A binder for this site must accommodate charged and hydrophobic side chains lying side by side on a surface built mainly from strands. The target is a TIGR02450 family Trp-rich protein from Gammaproteobacteria, and the binder is an antibody Fv. All structures here are predicted, and the binding outcomes are computed from them rather than measured.

Target sequence: MNRIHPKALYGSKWTKTHVEGKERHFMVIDVEFDENQKVTRCLIQAVINHRLFPIDWRELKNQENWIMGWK

Starting Fv: VH: QVQLVQSGAEVKKPGASVKVSCKASGYTFINYPMHWVRQAPGQGLEWMGRIIPQYGVTKYAPRLQDRVTMTRDTSTSTVYMELSSLRSEDTAVYYCARLYYLDSLSGDAKDYWGQGTTVTVSS VL: DVVMTQSPLSLPVTLGQPASISCKSSQSLLESDGDTLLNWFQQRPGQSPRRLIYKASNRDSGVPDRFSGSGSGTDFTLKISRVEAEDVGVYYCMQYSPKSVTFGQGTRLEIK

Co-folded model of the target and the binder:
């Protein structure tokens, strides 16, 4: 399981293990928190074409789908 | 080629509002955050906020968040910044900018700036 | 929330000599993956700002190699190895954070 804390999400880099199209590398570019410090929005951007996707940030913990860093 | 073209100079009275436009061309508008930065005469740069055009989501500088609104029109590739309850201290040049922090692995990670829009607030 | 402090605020330099500009942040800018979200900008007289350095030490394309950035954590430096006439202007450091973006006060570089 990848170790990532909500406060470290912004600017974090990710590699998708099961690449679809040419979208392999991603960066988190927007994170919003509520007053209880829970993540309410997480937007991730594909490096190759700048496409933006909402993601549940907990998905990034899954090592089967995501590798931390651009690998 | 990337261009950011802003609306013309404005003269306003205290208490009024101003809306500055920034028309983007030469790139996929919805995929890049757009920032607004202002500079009072003889002063430094002050970040006002940014909008992500695809979703219209914004972040504003805490000092301005109760007076600034950023919107976009994806059909015209244009972002707008509106500042309300104007004061003399809001006199500045207002810039839109595509500020980008992805590194060289992402390809063309350059920033681009509009030409600036002078807003003068005087009674 | 993050305060960026530049020094000096005014920097007169003789042509051909080195220049060094300091930027200090009130909080560490080091991200968990080792990146530092600290940029340097140049603003020539009468012009829009131009990014020189991103992530503390990476030169933007088209930026002369006489410009270099260094530092980590809270202390950062922009260096110009040999100042040229076209380097006159104001230099700003800038940080990204989850909540906002903050510029330093600026350092005015002048030829004496």
């Amino acid at each position: 399981m990848n170790r990532i804390h909500p406060k470290a999400l912004y600017g974090s880099k990710w590699t998708k293990t099961h690449v679809e199209g040419k979208e392999r590398h991603f960066m988190v570019i927007d994170v919003e928190f509520d007053e209880n410090q829970k993540v309410t929005r997480c937007l991730i951007q594909a490096v190759i074409n700048h496409r933006l996707f909402p993601i549940d940030w907990r998905e990034l913990k899954n090592q089967e789908n995501w590798i931390m860093g651009w690998k | 080629q990337v261009q950011l073209v802003q609306s013309g100079a404005e003269v306003k009275k205290p208490g009024a509002s101003v809306k500055v436009s920034c028309k983007a061309s030469g790139y996929t508008f919805i995929n890049y955050p757009m920032h607004w930065v202002r500079q009072a005469p003889g002063q430094g740069l002050e970040w006002m906020g940014r909008i992500i055009p695809q979703y219209g989501v914004t972040k504003y500088a805490p000092r301005l968040q109760d007076r600034v609104t950023m919107t976009r029109d994806t059909s015209t590739s244009t972002v707008y910044m509106e500042l309300s309850s104007l004061r003399s201290e809001d006199t500045a040049v207002y810039y839109c900018a595509r500020l980008y922090y992805l590194d060289s692995l992402s390809g063309d990670a350059k920033d681009y700036w509009g030409q600036g829009t002078t807003v003068t607030v005087s009674s | 929330d993050v305060v960026m402090t530049q020094s000096p605020l005014s920097l007169p330099v003789t042509l051909g000599q080195p220049a060094s500009i300091s930027c200090k942040s009130s909080q560490s800018l080091l991200e968990s993956d080792g990146d530092t979200l600290l940029n340097w900008f140049q603003q020539r007289p009468g012009q829009s700002p131009r990014r020189l350095i991103y992530k503390a030490s990476n030169r933007d394309s088209g930026v002369p190699d006489r410009f270099s950035g260094s530092g980590s954590g809270t202390d950062f430096t922009l260096k110009i190895s040999r100042v040229e006439a076209e380097d006159v202007g104001v230099y700003y450091c800038m940080q990204y954070s989850p909540k906002s973006v903050t510029f330093g006060q600026g350092t005015r570089l002048e030829i004496k």

Numbering is sequential along each chain, not by an antibody convention. Each variant is made from and compared with the current lead, initially the starting Fv.

## Variant 1

In short, heavy-chain V57D is predicted to bind worse. Val57 rests against target Arg41. Aspartate turns this into a salt bridge but also sits near target Asp30, and that repulsion may outweigh the gain, even though heavy-chain Lys59 now pairs with Asp30.

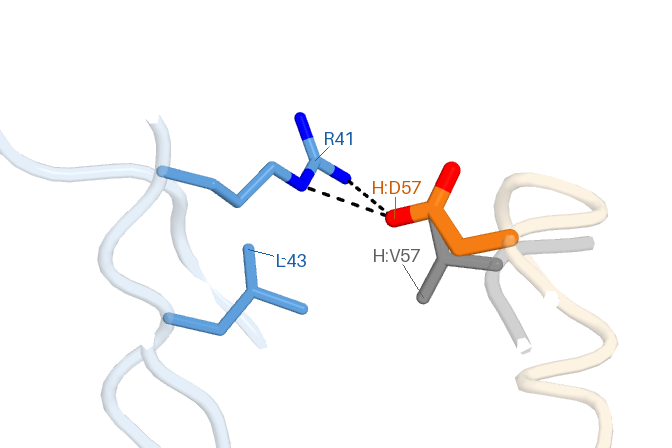
Heavy-chain V57D, with the old side chain gray, the new one orange, and target Arg41 and Leu43 blue. The close-ups each come from a single predicted structure, whose polar contacts are dashed; a bond that most other predictions lack is treated as absent in the text.

## Variant 2

For light-chain D35G+P98G, the predicted effect on binding is negligible. Asp35 gives up its salt bridge to target Lys13, and Gly98 only grazes target Tyr10, where proline packed. These contacts appear dispensable, although the mutations could offset each other. The lead is unchanged.

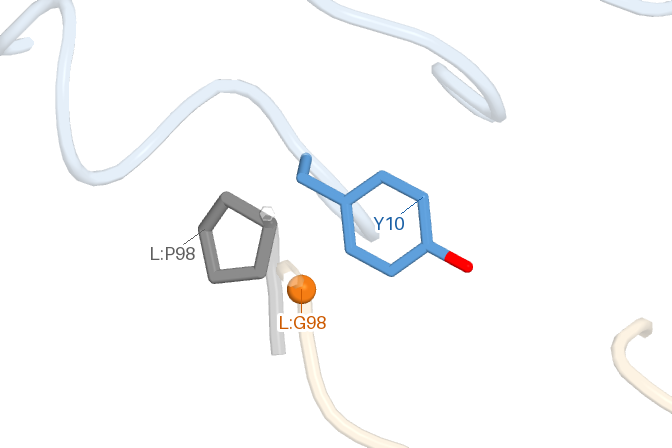
Light-chain P98G beside target Tyr10.

## Variant 3

With heavy-chain R50D + light-chain S97Y, predicted affinity falls sharply. No reliable binding geometry emerges. In the lead, Arg50 forms a salt bridge with target Asp30, while Ser97 scarcely reaches target Tyr10. Placing acid against acid is the likelier cause, though it is not tested alone.

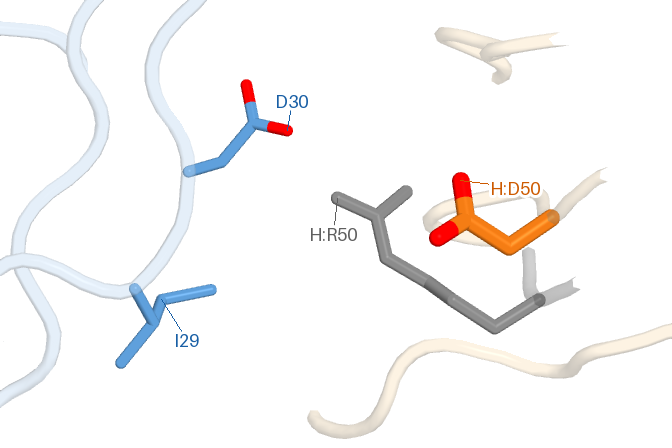
Heavy-chain R50D with target Ile29 and Asp30.

## Variant 4

Light-chain K55F is strongly unfavorable for predicted binding. Lys55 in CDR-L2 lies near target Lys13, so removing its charge might be expected to relieve repulsion. Instead, the Fv can no longer be placed confidently, which the contacts do not explain.

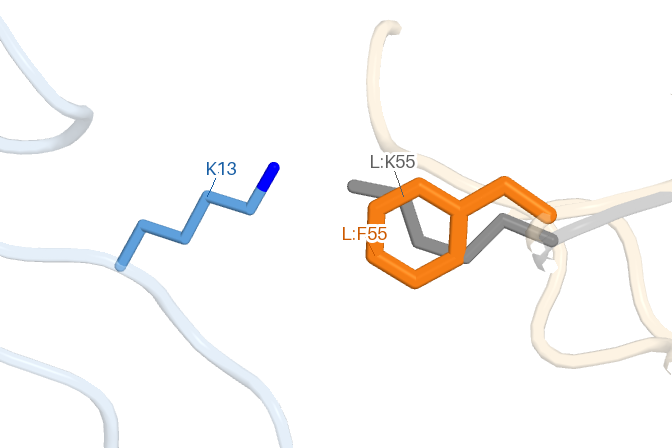
Light-chain K55F, overlaid on the lead's pose, with target Lys13.

## Variant 5

Heavy-chain R50E+Y55V+Y100G is expected to bind much worse. Its placement is uncertain. The mutations reverse the charge facing target Asp30, remove the ring lying on target Leu43 and Pro54, and delete the side chain engaging target Gln45 and His50. Any of these could contribute.

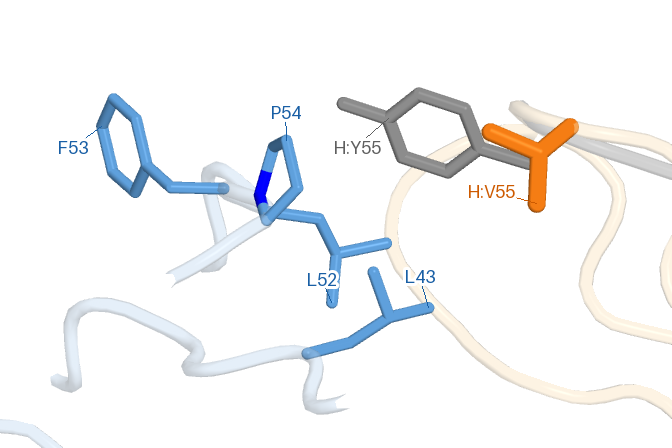
Heavy-chain Y55V, overlaid on the lead's pose, with target Leu43, Leu52, Phe53 and Pro54.

## Variant 6

The computed effect of heavy-chain I52K+L102Y+S106Y on binding is strongly unfavorable. In the lead, Ile52 meets target Asp30, Leu102 meets target Met27 and Trp70, and Ser106 meets target Val47. Enlarging them together may crowd the interface, but there is no dependable pose to confirm this.

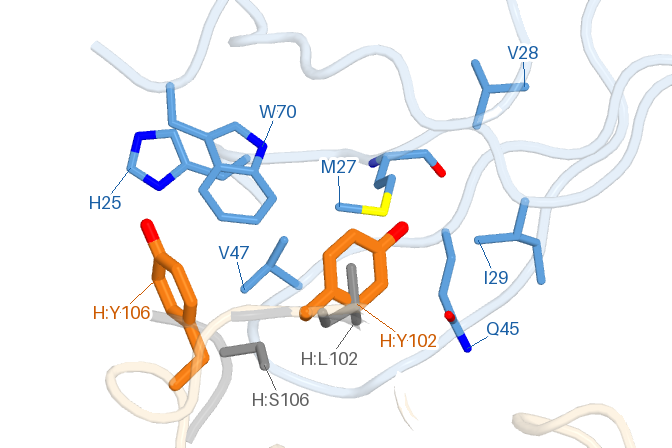
Heavy-chain L102Y+S106Y, overlaid on the lead's pose, with target residues including Met27, Val47 and Trp70.

## Variant 7

With heavy-chain Y32H, predicted affinity is essentially preserved. This CDR-H1 position still lies against target His50 but no longer hydrogen-bonds to it, and heavy-chain Gln54 leaves target Leu52. Ring contact may matter more here than the hydroxyl. The mutation is not retained.

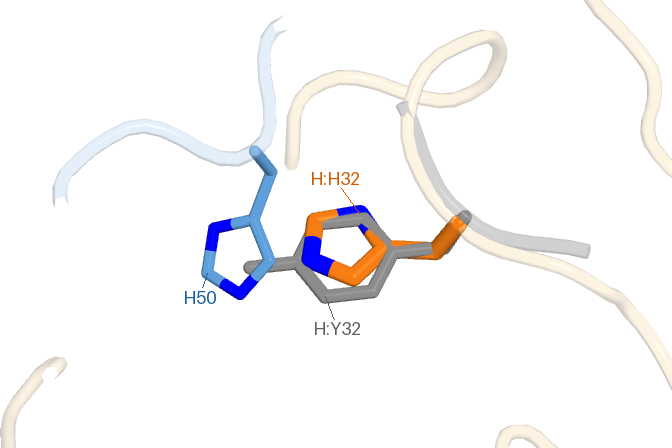
Heavy-chain Y32H beside target His50.

## Variant 8

Light-chain Y96G is favorable for predicted binding, and this variant becomes the current lead. Tyr96 in CDR-L3 only brushes target Tyr10, and glycine makes no stable contact, so removing the ring may let neighboring residues settle differently. Heavy-chain Arg50 gains a hydrogen bond to the target Ile29 backbone, heavy-chain Leu105 reaches target His25, and light-chain Pro98 reaches target Gly11. Heavy-chain Tyr55 and Tyr100 lose hydrogen bonds to target Leu52 and Gln45, respectively.

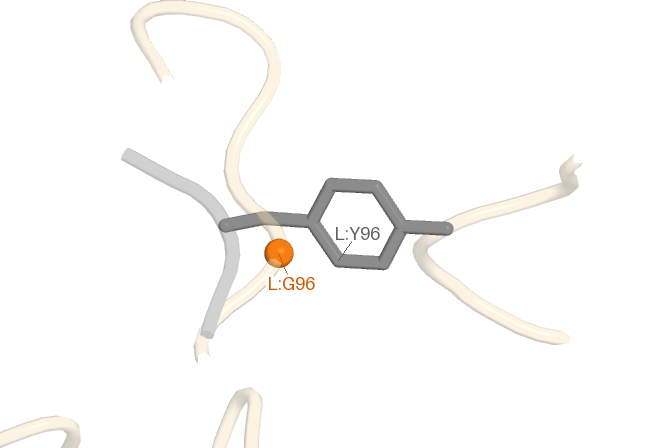
Light-chain Y96G, with the previous binder overlaid on the new pose.

## Variant 9

Heavy-chain Y55L + light-chain K99D is predicted to bind far worse. Leu55 keeps contact with target Leu43 but not Leu52, and Asp99 loses lysine's packing against target Tyr10. The Fv shifts, breaking hydrogen bonds from heavy-chain Arg50 to target Tyr10 and Ile29. Either mutation could be responsible.

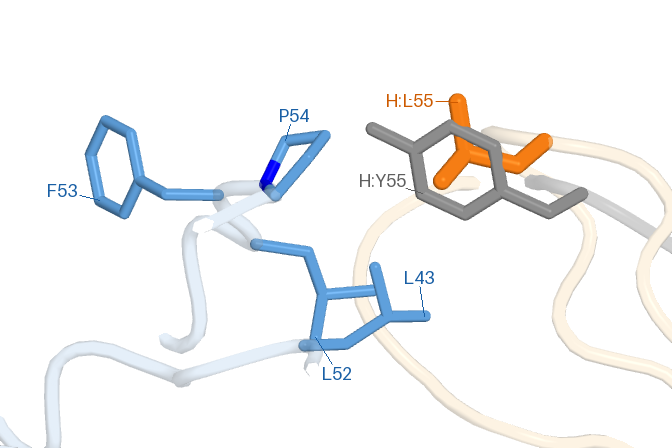
Heavy-chain Y55L with target Leu43, Leu52, Phe53 and Pro54.

## Variant 10

Light-chain K99T has essentially no effect on predicted binding and is not kept. Position 99 again loses target Tyr10, the pose shifts, and the same heavy-chain Arg50 hydrogen bonds disappear. The previous decline therefore probably reflects the missing ring at heavy-chain 55 or the negative charge at light-chain 99.

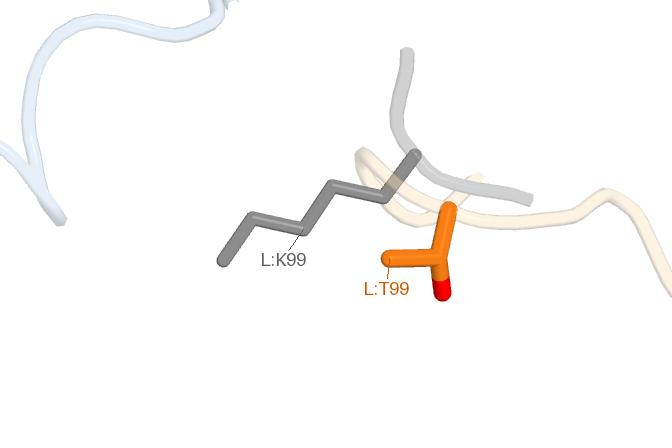
Light-chain K99T, with the lead overlaid on the variant's pose.

## Variant 11

With heavy-chain T28I + light-chain V101A, modelled affinity drops. Neither position steadily contacts the target before or after, suggesting an indirect effect. Heavy-chain Arg50 and Ile52 disengage from target Ile29, while heavy-chain Tyr55 and Tyr100 regain hydrogen bonds. This exchange offers no clear explanation.

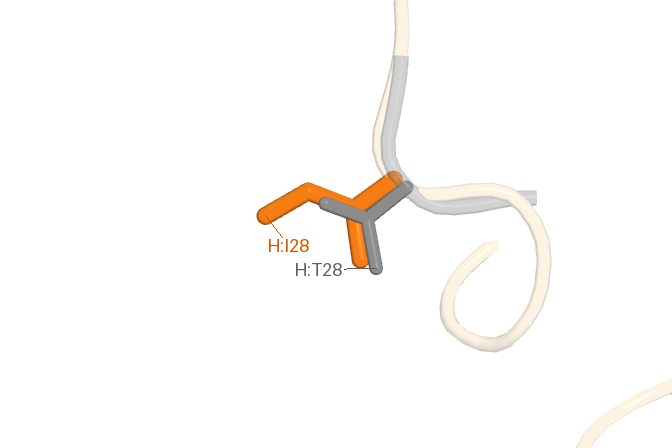
Close-up of heavy-chain T28I.

## Variant 12

Heavy-chain Y32F+Y55F+L102F is predicted to favor binding, and all three mutations enter the lead. Phe32 stays against target His50 without the hydrogen bond, and Phe55 covers target Leu43 and Pro54 instead of Leu43 and Leu52. In CDR-H3, Phe102 keeps target Met27 and Trp70 while adding Gln45, Val47 and His50. Its broad nonpolar ring plausibly fills this patch better, although its contribution is not isolated.

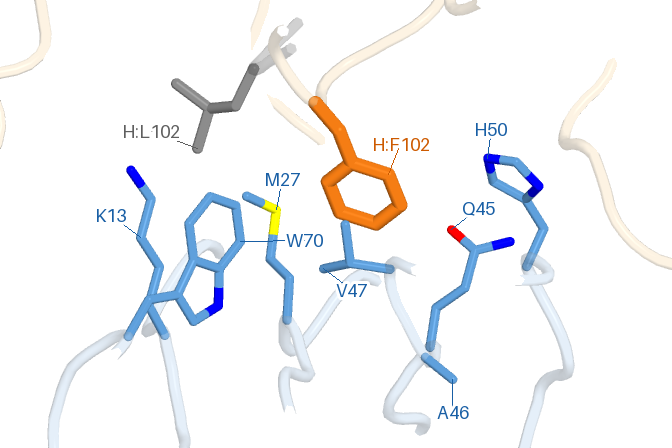
Heavy-chain L102F with target residues including Met27, Gln45, Val47, His50 and Trp70.

## Variant 13

For heavy-chain F32I, the prediction is worse binding. Isoleucine still touches target His50, but neighboring heavy-chain Asn31 loses its hydrogen bond to the target Asn49 backbone, and heavy-chain Arg50 and Gln54 also lose contacts. Since tyrosine, histidine and phenylalanine are all accommodated, a flat ring seems to fit better than a branched chain.

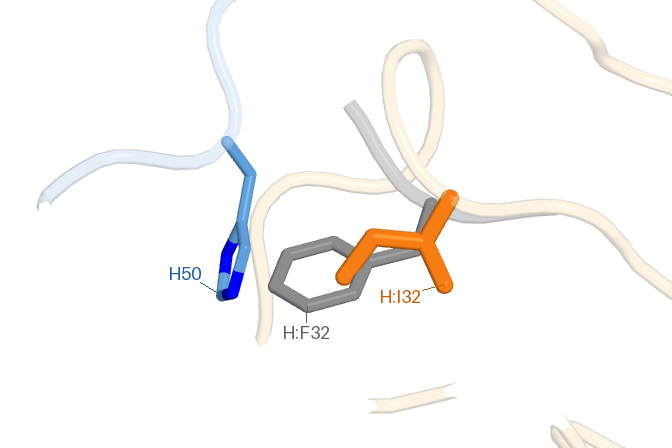
Heavy-chain F32I beside target His50.

## Variant 14

The modelled effect of heavy-chain T28I+Y100N on binding is favorable, and both mutations are carried forward. Position 28 remains without stable target contact. Asn100 only skims target His50, whereas tyrosine packed against it and hydrogen-bonded to it. No new contact explains the gain. Reduced bulk near heavy-chain Phe102 is one possibility, but T28I may also contribute.

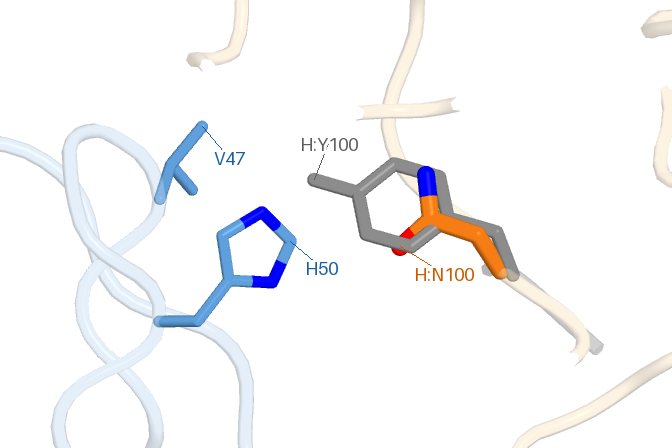
Heavy-chain Y100N with target Val47 and His50.

## Variant 15

With heavy-chain N100T+F102L, predicted affinity declines. Thr100, like asparagine, hardly reaches target His50. Leu102 preserves the other contacts of phenylalanine but loses target Trp70, making it the more likely cause, though the mutations are not separated.

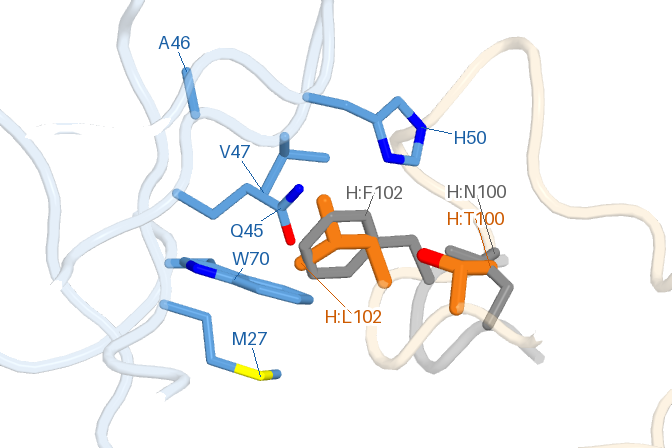
Heavy-chain N100T+F102L with target residues including Met27, His50 and Trp70.

## Variant 16

Heavy-chain F32Y+N100F+S106K is unfavorable for computed binding. Tyr32 maintains contact with target His50, and Phe100 now presses against it too. Lys106 loses serine's marginal contacts with target Val47 and His50. Crowding around His50, the restored hydroxyl or the added charge could each play a part.

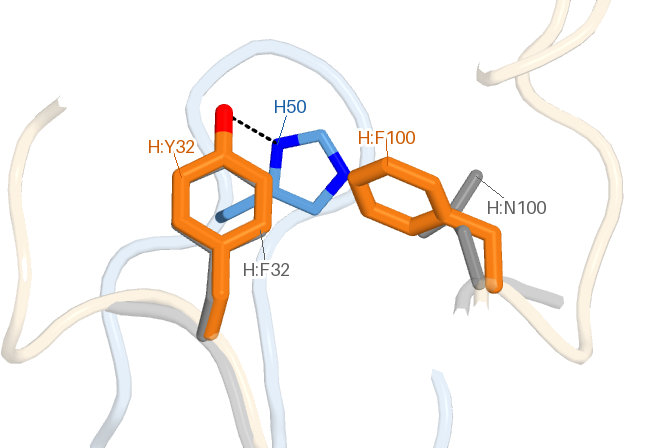
Heavy-chain F32Y+N100F beside target His50.

## The resulting design

The best design overall is variant 14, predicted to bind far better than the starting Fv. It carries heavy-chain T28I+Y32F+Y55F+Y100N+L102F and light-chain Y96G.

Final Fv: VH: QVQLVQSGAEVKKPGASVKVSCKASGYIFINFPMHWVRQAPGQGLEWMGRIIPQFGVTKYAPRLQDRVTMTRDTSTSTVYMELSSLRSEDTAVYYCARLNYFDSLSGDAKDYWGQGTTVTVSS VL: DVVMTQSPLSLPVTLGQPASISCKSSQSLLESDGDTLLNWFQQRPGQSPRRLIYKASNRDSGVPDRFSGSGSGTDFTLKISRVEAEDVGVYYCMQGSPKSVTFGQGTRLEIK

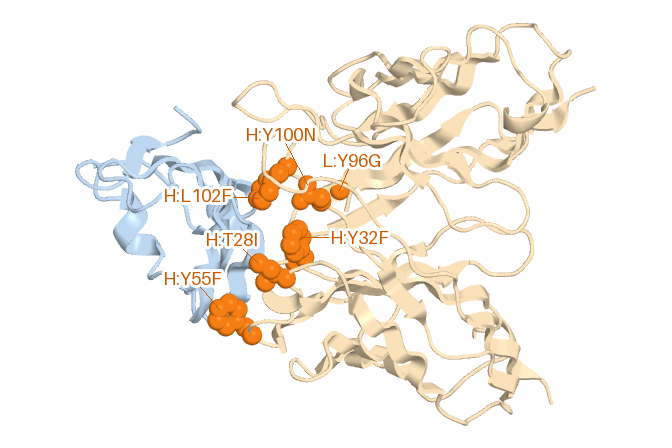
The final complex, with the target pale blue, the binder pale orange, and side chains that differ from the start as orange spheres.

The predictions favor an interface carried mainly by heavy-chain aromatic rings: Phe32 against target His50, Phe55 over target Leu43 and Pro54, and Phe102 across target Met27, Gln45, Val47, His50 and Trp70. Of these, only position 32 is tested alone. Positive charge complements the acidic stretch, with heavy-chain Arg50 pairing with target Asp30 and heavy-chain Lys59, never varied, with target Glu32. In the light chain, glycine is preferred to tyrosine at 96, and lysine to phenylalanine at 55. More tentatively, heavy-chain 100 suits a modest polar residue such as asparagine once Phe102 is present.

The predictions disfavor acids near target Asp30, at heavy-chain 57 and probably 50, and aliphatic replacements for the rings at heavy-chain 32 and probably 55 and 102. Large residues at heavy-chain 106 also warrant caution, as they appear only in combinations predicted to bind worse.